# Shaping an antibody interface against galt-1

The target is the beta-1,4-galactosyltransferase galt-1 of Caenorhabditis elegans: KMSICVPALFGNGYDAKRIVEFIELNTLQGIEKIYIYTNQKELDGSMKKTLKYYSDNHKITLIDYTLPFREDGVWYHGQLATVTDCLLRNTGITKYTFFNDFDEFFVPVIKSRTLFETISGLFEDPTIGSQRTALKYINAKIKSAPYSLKNIVSEKRIETRFTKCVVRPEMVFEQGIHHTSRVIQDNYKTVSHGGSLLRVYHYKDK

The starting binder is an antibody Fv: VH: QVQLVESGGGVVQPGRSLRLSCAASGFTFSSYFMNWVRQAPGKGLEWVAVIWHEGDEEYYADSVEGRFTISRDNSKNTLYLQMNGLRAEDTAVYYCARELRETDLEFDYWGQGTLVTVSS VL: EIVLTQSPDFQSVTPKEKVTITCRASQYIESTLHWYQQKPDQSPKLLIKRASESFSGVPSRFSGSGSGTDFTLTINSLEAEDAAAYYCHQFQKYPYTFGPGTKVDIK

Modelled complex:
């Protein structure tokens, strides 16, 4: 029913504990499959073991993804390629696919509703192919081990320039990092959600 | 016994400021979103603002954004509305209402309201 | 912003008769709509939540229906104490909005 596409994992901002938190919290929300793109040569042994555990237990699909990178360009071509590959893997298979990073979570505002119920409501109009929502920052230094996404304290500012999407994969022709660039038919829509029912939380170090 | 008691209303001149308070008791205040809703004399209900349970998110009606600030002090179980740059059209009874996040974001309890009159 | 309209603005109704109030949203809001009742000189009170679910203690003569853009509040057999203003309220997205209200009086 629901899957997550995580663009290529780069840099040293993630450790095994963060990956475990991401996978476990999203599984609790009803995410059935997480697609993770990473250059396995850049992972330490603890991270490799963690990802192998979840792959062996069918919680993630781990895709070895190695690109020639220049010094400052780690995001541009690599992320678009993984996003496109992940979109195609879900087309015809998954009802709703989320595109977000390991430090981002889609969370229902209503505590008694599941993520699936919330998303299904937002996609009630059958011509909607993509929902884009703004993100809200959380100070990662005060997050020690979130046991519930329903008790998050965040900064008061909403970031509108860097949104994240959930889509019907079969309706999307071209997906970007922060928006759906093109739907497959002119009568299909991309829409923005205003924040009362669904929120993206982005954990930052600073 | 859930109680919400507004205070701080009164008569003020246009352009002045006023701060409303809503004292909450009988429930765990820090677990609820809180709202201000106003009603001009003889008119319908108009939503003004919401603040989330930890005070980390606030949203405003277009008519008040930039002039009003909603806030809360969970240690005192009190909701506030700071109203700056008051105008005649801000004349209303102001209600605080708690929003139940557990079910469907309904406003299940309302205070009795406090009257704000903006006139010269 | 999501605009809610209500019809009629005012009804004067004989006791025991059926009252129908409609609310229309300017865009799809699924069932993210509540109904509130406000009796003269009183604070509003929740009546129907999520378009059709009666709030605790609400008499069975009140019912709600609809989804998408068109919603109806029905009072099956009007009682004297039901003379009030009735407001629909959407919680689909901020800013939250209310309908303009429908006043119901007893003939």
């Amino acid at each position: 029913k629901m899957s997550i596409c995580v663009p290529a994992l780069f840099g040293n901002g993630y450790d095994a504990k963060r990956i475990v938190e991401f996978i476990e919290l999203n599984t609790l929300q009803g995410i059935e499959k997480i697609y993770i793109y990473t250059n396995q040569k850049e992972l330490d042994g603890s991270m490799k073991k963690t990802l192998k555990y979840y792959s062996d237990n069918h919680k993630i699909t781990l895709i070895d993804y190695t690109l020639p990178f220049r010094e400052d360009g780690v995001w541009y071509h690599g992320q678009l390629a993984t996003v496109t590959d992940c979109l195609l893997r879900n087309t015809g298979i998954t009802k709703y696919t989320f595109f977000n990073d390991f430090d981002e979570f889609f969370v229902p505002v209503i505590k008694s509703r599941t993520l699936f119920e919330t998303i299904s409501g937002l996609f009630e109009d059958p011509t909607i192919g993509s929902q884009r929502t703004a993100l809200k920052y959380i100070n990662a230094k005060i997050k020690s081990a979130p046991y519930s996404l329903k008790n998050i304290v965040s900064e008061k500012r909403i970031e509108t320039r860097f949104t994240k999407c959930v889509v019907r994969p079969e309706m999307v022709f071209e997906q970007g990092i922060h928006h759906t660039s093109r739907v497959i038919q002119d009568n299909y829509k991309t829409v923005s959600h205003g924040g009362s029912l669904l929120r993206v939380y982005h954990y930052k170090d600073k | 016994q859930v109680q919400l008691v507004e205070s701080g209303g009164g008569v003020v001149q246009p352009g002045r400021s006023l701060r409303l308070s809503c004292a909450a008791s009988g429930f765990t205040f820090s677990s609820y979103f809180m709202n201000w809703v106003r009603q001009a004399p003889g008119k319908g209900l108009e939503w003004v603002a919401v603040i989330w349970h930890e005070g980390d998110e606030e949203y405003y009606a277009d008519s008040v954004e930039g002039r009003f600030t909603i806030s809360r002090d969970n240690s005192k179980n009190t909701l506030y509305l700071q109203m700056n740059g008051l105008r005649a059209e801000d004349t209303a009874v102001y209600y605080c209402a708690r929003e139940l996040r557990e079910t469907d974001l309904e406003f299940d309890y309302w205070g009795q309201g406090t009257l704000v009159t903006v006139s010269s | 912003e999501i605009v809610l309209t209500q019809s009629p603005d005012f009804q004067s109704v004989t006791p025991k008769e059926k009252v129908t109030i409609t609310c229309r949203a300017s865009q799809y809001i699924e069932s993210t709509l509540h109904w509130y009742q406000q009796k003269p000189d009183q604070s509003p009170k929740l009546l129907i939540k999520r378009a059709s679910e009666s709030f605790s203690g609400v008499p069975s003569r009140f019912s709600g229906s609809g989804s998408g853009t068109d919603f109806t509040l029905t009072i099956n057999s009007l009682e004297a104490e039901d003379a009030a203003a009735y407001y629909c309220h959407q919680f689909q997205k901020y800013p939250y909005t209310f309908g303009p209200g429908t006043k119901v009086d007893i003939k």

Binder residues are labelled HC (heavy chain) or LC (light chain), and unlabelled residues belong to the target. Numbering is sequential along each chain.

The site consists mostly of loops. The HC meets Val109 to Ser112, Val153 to Ile158, Lys136 and Arg199, a surface rich in positive charge. The LC faces Arg113, Gly121, the acidic pair Glu124 and Asp125, and the loop around Ser196. All structures, and all judgments of whether an edit strengthens, weakens or maintains binding, are computed rather than measured.

Each variant is compared with the working design, the best so far, which is initially the starting Fv.

## 1. HC Glu58 to Trp and HC Tyr59 to Glu

Changing HC Glu58 to Trp and HC Tyr59 to Glu is predicted to be very harmful. In CDR-H2 of the working design, HC Glu58 forms a salt bridge with Lys156, while HC Tyr59 rests against Ile158 and hydrogen-bonds to Arg199. Losing these interactions may be the cause, but the variant cannot be placed reliably on the target, so its contacts are unknown. Neither edit is kept.

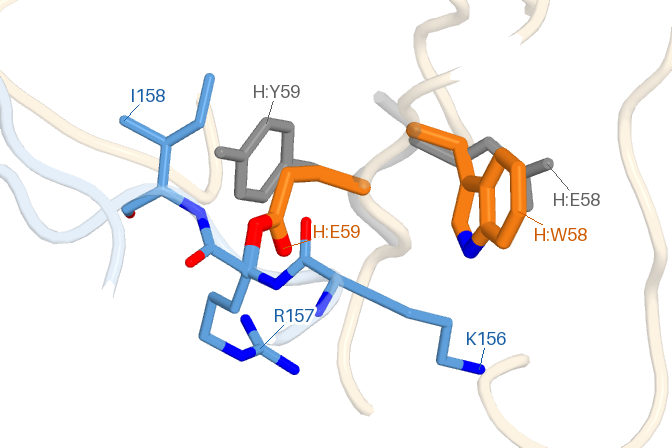
HC Glu58 to Trp and HC Tyr59 to Glu near Lys156, Arg157 and Ile158, with the old binder overlaid on the new pose (old side chains gray, new orange, target blue). Dashes in these pictures mark polar contacts in a single prediction; some don't hold up in repeat predictions, and the text doesn't count them.

## 2. LC Lys93 to Ala and LC Tyr96 to Leu

With LC Lys93 to Ala and LC Tyr96 to Leu, the modelled interface deteriorates sharply. Both original CDR-L3 residues engage Ser196, the lysine through a backbone hydrogen bond and the tyrosine by packing. Alanine retains a backbone able to bond, which casts suspicion on losing the ring, but the edits are untested separately and yield no trustworthy pose. Both are dropped.

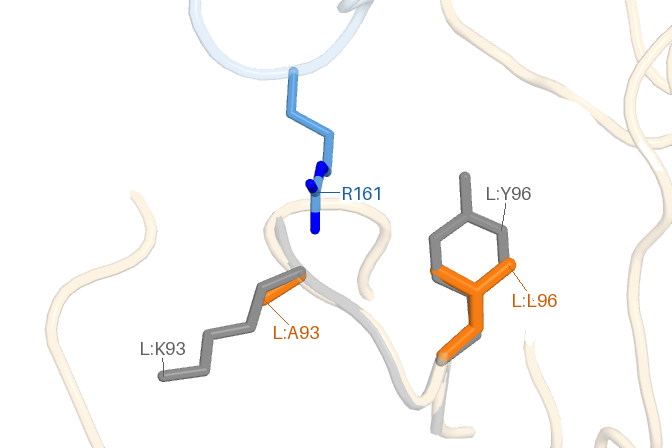
LC Lys93 to Ala and LC Tyr96 to Leu with Arg161, the old binder overlaid on the new pose.

## 3. LC Tyr28 to Lys and LC Lys93 to Asp

Predicted affinity increases greatly with LC Tyr28 to Lys and LC Lys93 to Asp. In CDR-L1, the tyrosine touches Asp125, whereas LC Lys28 lies against both Glu124 and Asp125, bringing positive charge to an acidic patch. LC Asp93 preserves the backbone bond to Ser196, packs against His193, and adds hydrogen bonds to His193 and the Gly194 backbone. A short hydrogen-bond acceptor appears to suit this loop, although either edit could supply the gain. Both enter the working design.

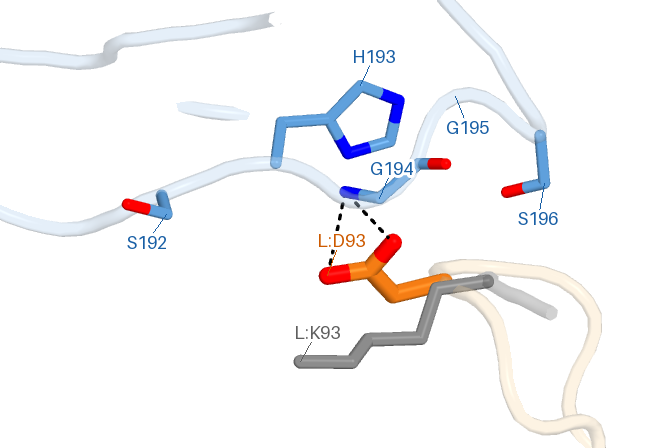
LC Lys93 to Asp beside the target stretch from Ser192 to Ser196.

## 4. LC Gln92 to Trp and LC Asp93 to Asn

Pairing LC Gln92 to Trp with LC Asp93 to Asn is predicted to be harmful. The tryptophan keeps the glutamine's backbone bond to Ser196 and adds packing against Gly121, Leu122 and Leu197. The neutral asparagine holds Gly194 and Ser196 but releases His193. Farther away, HC Glu102 loses its salt bridge to Lys111, and HC Thr103 its bond to Ser112. These polar losses may outweigh the extra packing, and the working design stands.

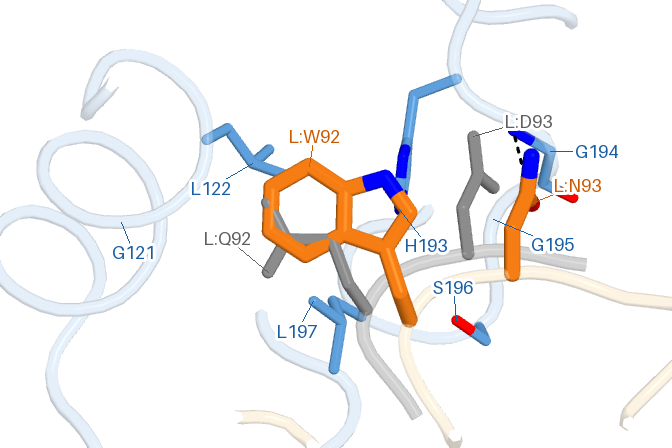
LC Gln92 to Trp and LC Asp93 to Asn among Gly121, Leu122 and His193 to Leu197.

## 5. HC Glu57 to Asp and HC Glu102 to Gln

The edits HC Glu57 to Asp and HC Glu102 to Gln decrease predicted affinity. The shorter HC Asp57 retains the salt bridge to Arg199 and adds one to Lys136, but no longer reaches Ile158. In CDR-H3, HC Gln102 keeps a backbone bond to Ser112 while giving up both packing and charge pairing with Lys111. Either loss could be responsible, and both glutamates stay.

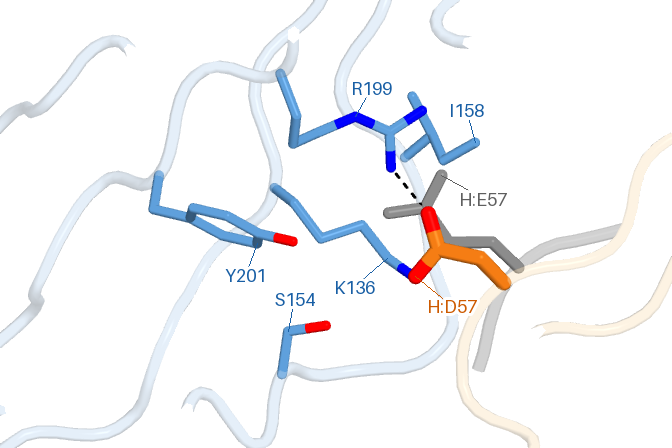
HC Glu57 to Asp among Lys136, Ile158 and Arg199.

## 6. LC Gln92 to His and LC Tyr94 to Leu

After LC Gln92 to His and LC Tyr94 to Leu, the modelled interface deteriorates severely. In the working design, LC Gln92 makes a backbone bond to Serine 196 and LC Tyr94 covers Gly195 and Ser196. A flat ring may fit against these small residues better than branched leucine, but with two edits and no dependable pose, that remains a guess. The pair is discarded.

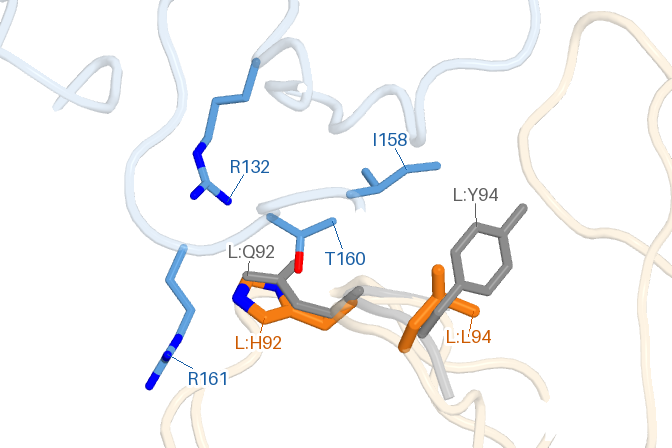
LC Gln92 to His and LC Tyr94 to Leu with Arg132, Ile158, Thr160 and Arg161, the old binder overlaid on the new pose.

## 7. LC Lys28 to Arg and LC Gln92 to Tyr

Together, LC Lys28 to Arg and LC Gln92 to Tyr are predicted to be helpful. Arginine maintains contact with both acidic residues and forms a salt bridge to Glu124 that lysine lacks. Tyrosine retains the bond to Ser196, packs against Leu122, hydrogen-bonds to that residue's backbone, and adds a backbone bond to His193. Each side chain thus combines packing with a polar interaction, which plausibly explains their joint benefit. Both are carried forward.

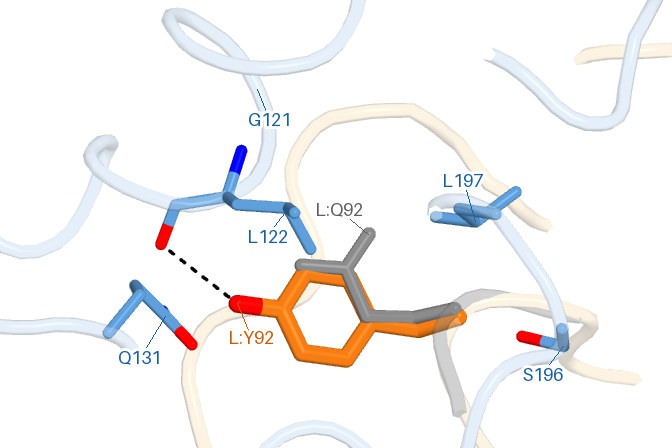
LC Gln92 to Tyr near Gly121, Leu122, Gln131, Ser196 and Leu197.

## 8. LC Glu30 to His

Changing LC Glu30 to His leaves predicted affinity about the same. Histidine reproduces this CDR-L1 residue's packing against Gly121 and Glu124 and its backbone bond to Glu124. Elsewhere, CDR-H2 gains salt bridges to Lys136 but loses contacts with Val153, Ser154 and Ile158. Removing negative charge beside Glu124 seems insufficient by itself, and the edit is not adopted.

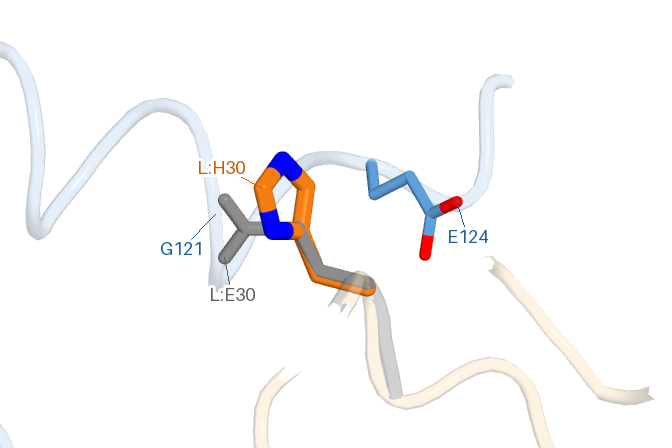
LC Glu30 to His beside Gly121 and Glu124.

## 9. LC Glu30 to Asn

LC Glu30 to Asn is predicted to be harmless, with no clear gain. Asparagine still touches Gly121 and Glu124 but lacks the backbone bond. Meanwhile, His193 trades its hydrogen bond with LC Tyr92 for one with LC Asp93. The working design is unchanged.

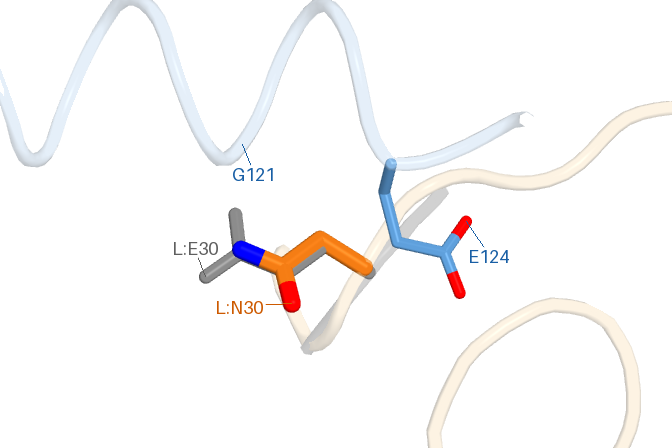
LC Glu30 to Asn beside Gly121 and Glu124.

## 10. LC Glu30 to Ser

With LC Glu30 to Ser, the modelled interface improves. Packing against Gly121 and Glu124 persists, the backbone bond disappears, and His193 switches partners just as it does with asparagine. The contacts therefore do not explain the difference. Since histidine and asparagine also remove the negative charge, serine's smaller size may be what suits this spot against the helix. LC Ser30 joins the working design.

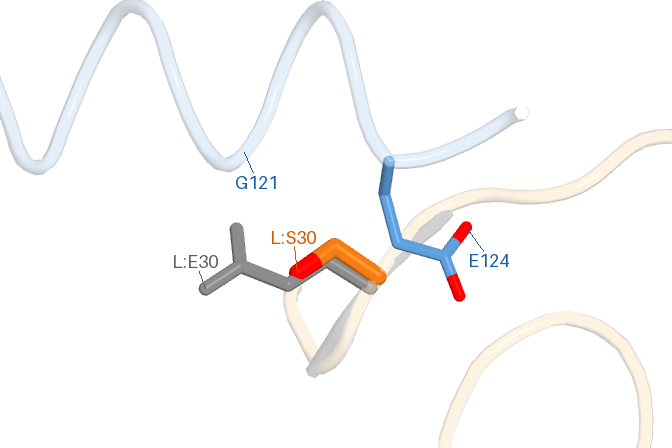
LC Glu30 to Ser beside Gly121 and Glu124.

## 11. HC Arg101 to Glu and LC Tyr96 to Leu

Predicted affinity decreases steeply with HC Arg101 to Glu and LC Tyr96 to Leu. HC Arg101 sits near the like-charged Lys111, so reversing its charge looks attractive, yet it also packs against that lysine and bonds to it backbone to backbone. LC Tyr96 rests on Ser196. No reliable pose emerges, as in variant 2. Their shared leucine edit is the natural suspect, although it is never tested alone. Both edits are rejected.

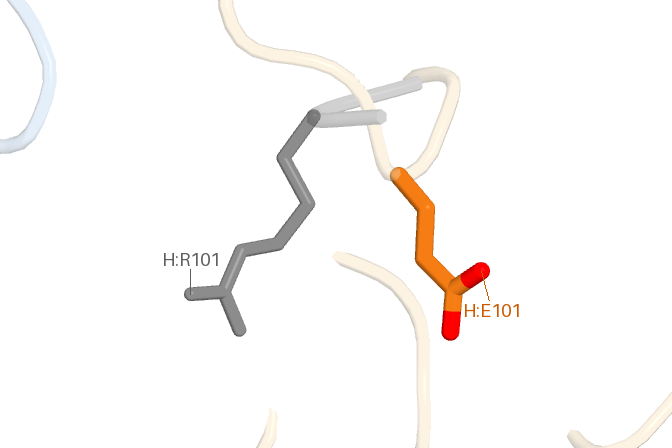
HC Arg101 to Glu, with the old binder overlaid on the new pose and no target residue near enough to draw.

## 12. LC Thr32 to Tyr

LC Thr32 to Tyr makes little difference to predicted affinity. The CDR-L1 threonine only grazes Leu197, whereas tyrosine packs against both Leu197 and Gly121. CDR-H2 also gains some packing, while HC Asp56 loses its bond to the Ser154 backbone. The added contact brings no net benefit, so threonine remains.

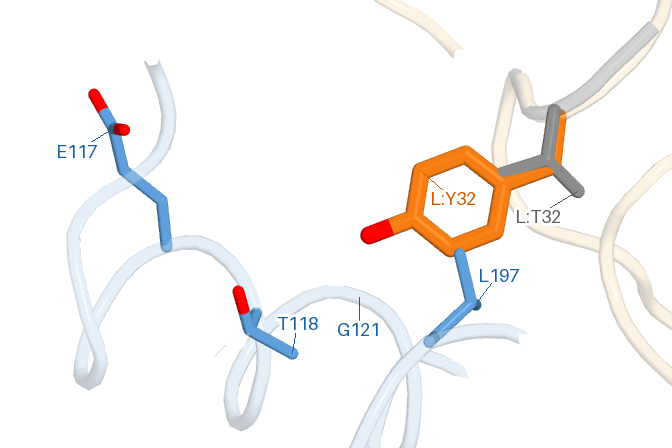
LC Thr32 to Tyr near Glu117, Thr118, Gly121 and Leu197.

## 13. LC Thr32 to Trp

The edit LC Thr32 to Trp is predicted to be neither helpful nor harmful. Where threonine merely brushes Leu197, the broad indole reaches Thr118, Gly121, Leu122 and Leu197. HC Glu102, however, loses a backbone-to-backbone bond with Ser112. This position apparently has room for a large ring without rewarding it, and the edit is set aside.

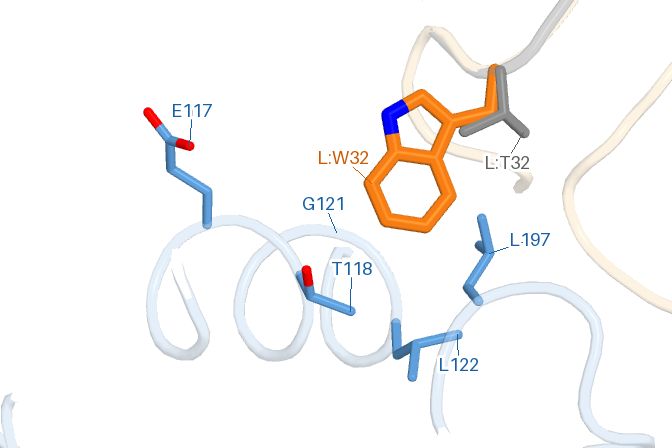
LC Thr32 to Trp near Thr118, Gly121, Leu122 and Leu197.

## 14. HC Glu54 to Met

With HC Glu54 to Met, predicted affinity holds roughly steady. Both side chains lie against Val153 from CDR-H2. Methionine seems the more natural partner for valine, but glutamate's methylene groups may already provide the useful packing. Glutamate is retained.

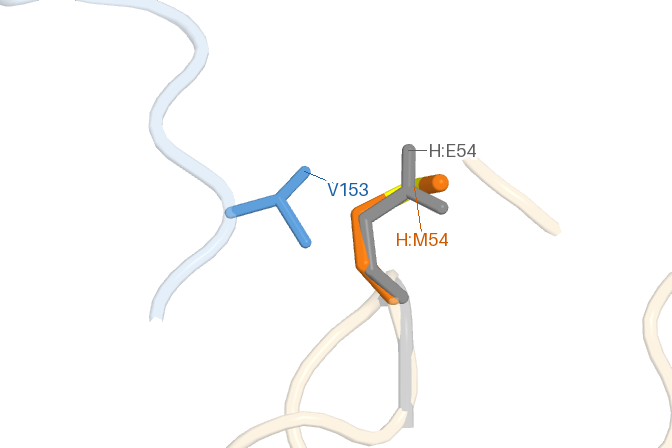
HC Glu54 to Met beside Val153.

## The resulting design

The best design overall is variant 10: VH: QVQLVESGGGVVQPGRSLRLSCAASGFTFSSYFMNWVRQAPGKGLEWVAVIWHEGDEEYYADSVEGRFTISRDNSKNTLYLQMNGLRAEDTAVYYCARELRETDLEFDYWGQGTLVTVSS VL: EIVLTQSPDFQSVTPKEKVTITCRASQRISSTLHWYQQKPDQSPKLLIKRASESFSGVPSRFSGSGSGTDFTLTINSLEAEDAAAYYCHQFYDYPYTFGPGTKVDIK

Relative to the start, it carries LC Tyr28 to Arg, LC Glu30 to Ser, LC Gln92 to Tyr and LC Lys93 to Asp. Its predicted binding is far better, and its interface is modelled with confidence.

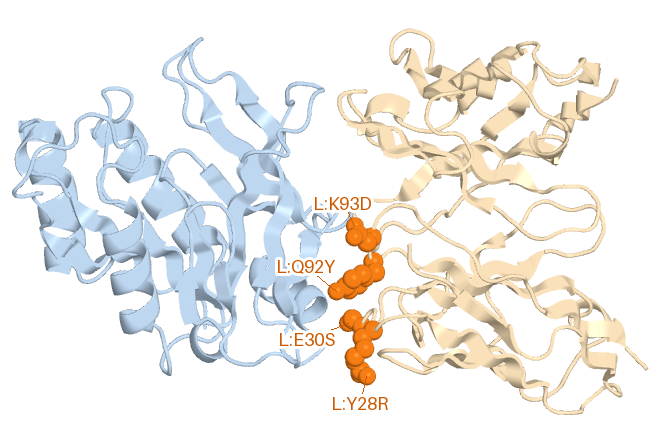
The whole final complex, with the target pale blue, the binder pale orange and side chains that differ from the start as orange spheres.

## What galt-1 wants from a binder

The predictions favor a CDR-L3 that follows the His193 to Leu197 loop with backbone hydrogen bonds, a short acidic side chain at LC 93, and tyrosine at LC 92 reaching Leu122. In CDR-L1, they favor arginine at LC 28 against Glu124 and Asp125, and a small serine at LC 30. Only the serine's benefit is isolated; the other preferences rest on paired edits.

On the HC, the favored design sets acids at 57, 58, 102 and 104 against Arg199, Lys156, Lys111 and Arg113, respectively, while HC Phe33, HC Trp52 and HC Leu105 cover Val109 and Ile110.

Paired edits also argue against replacing the tyrosines at LC 94 and LC 96 with leucine, neutralizing LC Asp93 or HC Glu102, or disturbing HC 57 to 59. Extra bulk at LC 32 and a hydrophobic methionine at HC 54 are tolerated, but neither increases predicted affinity.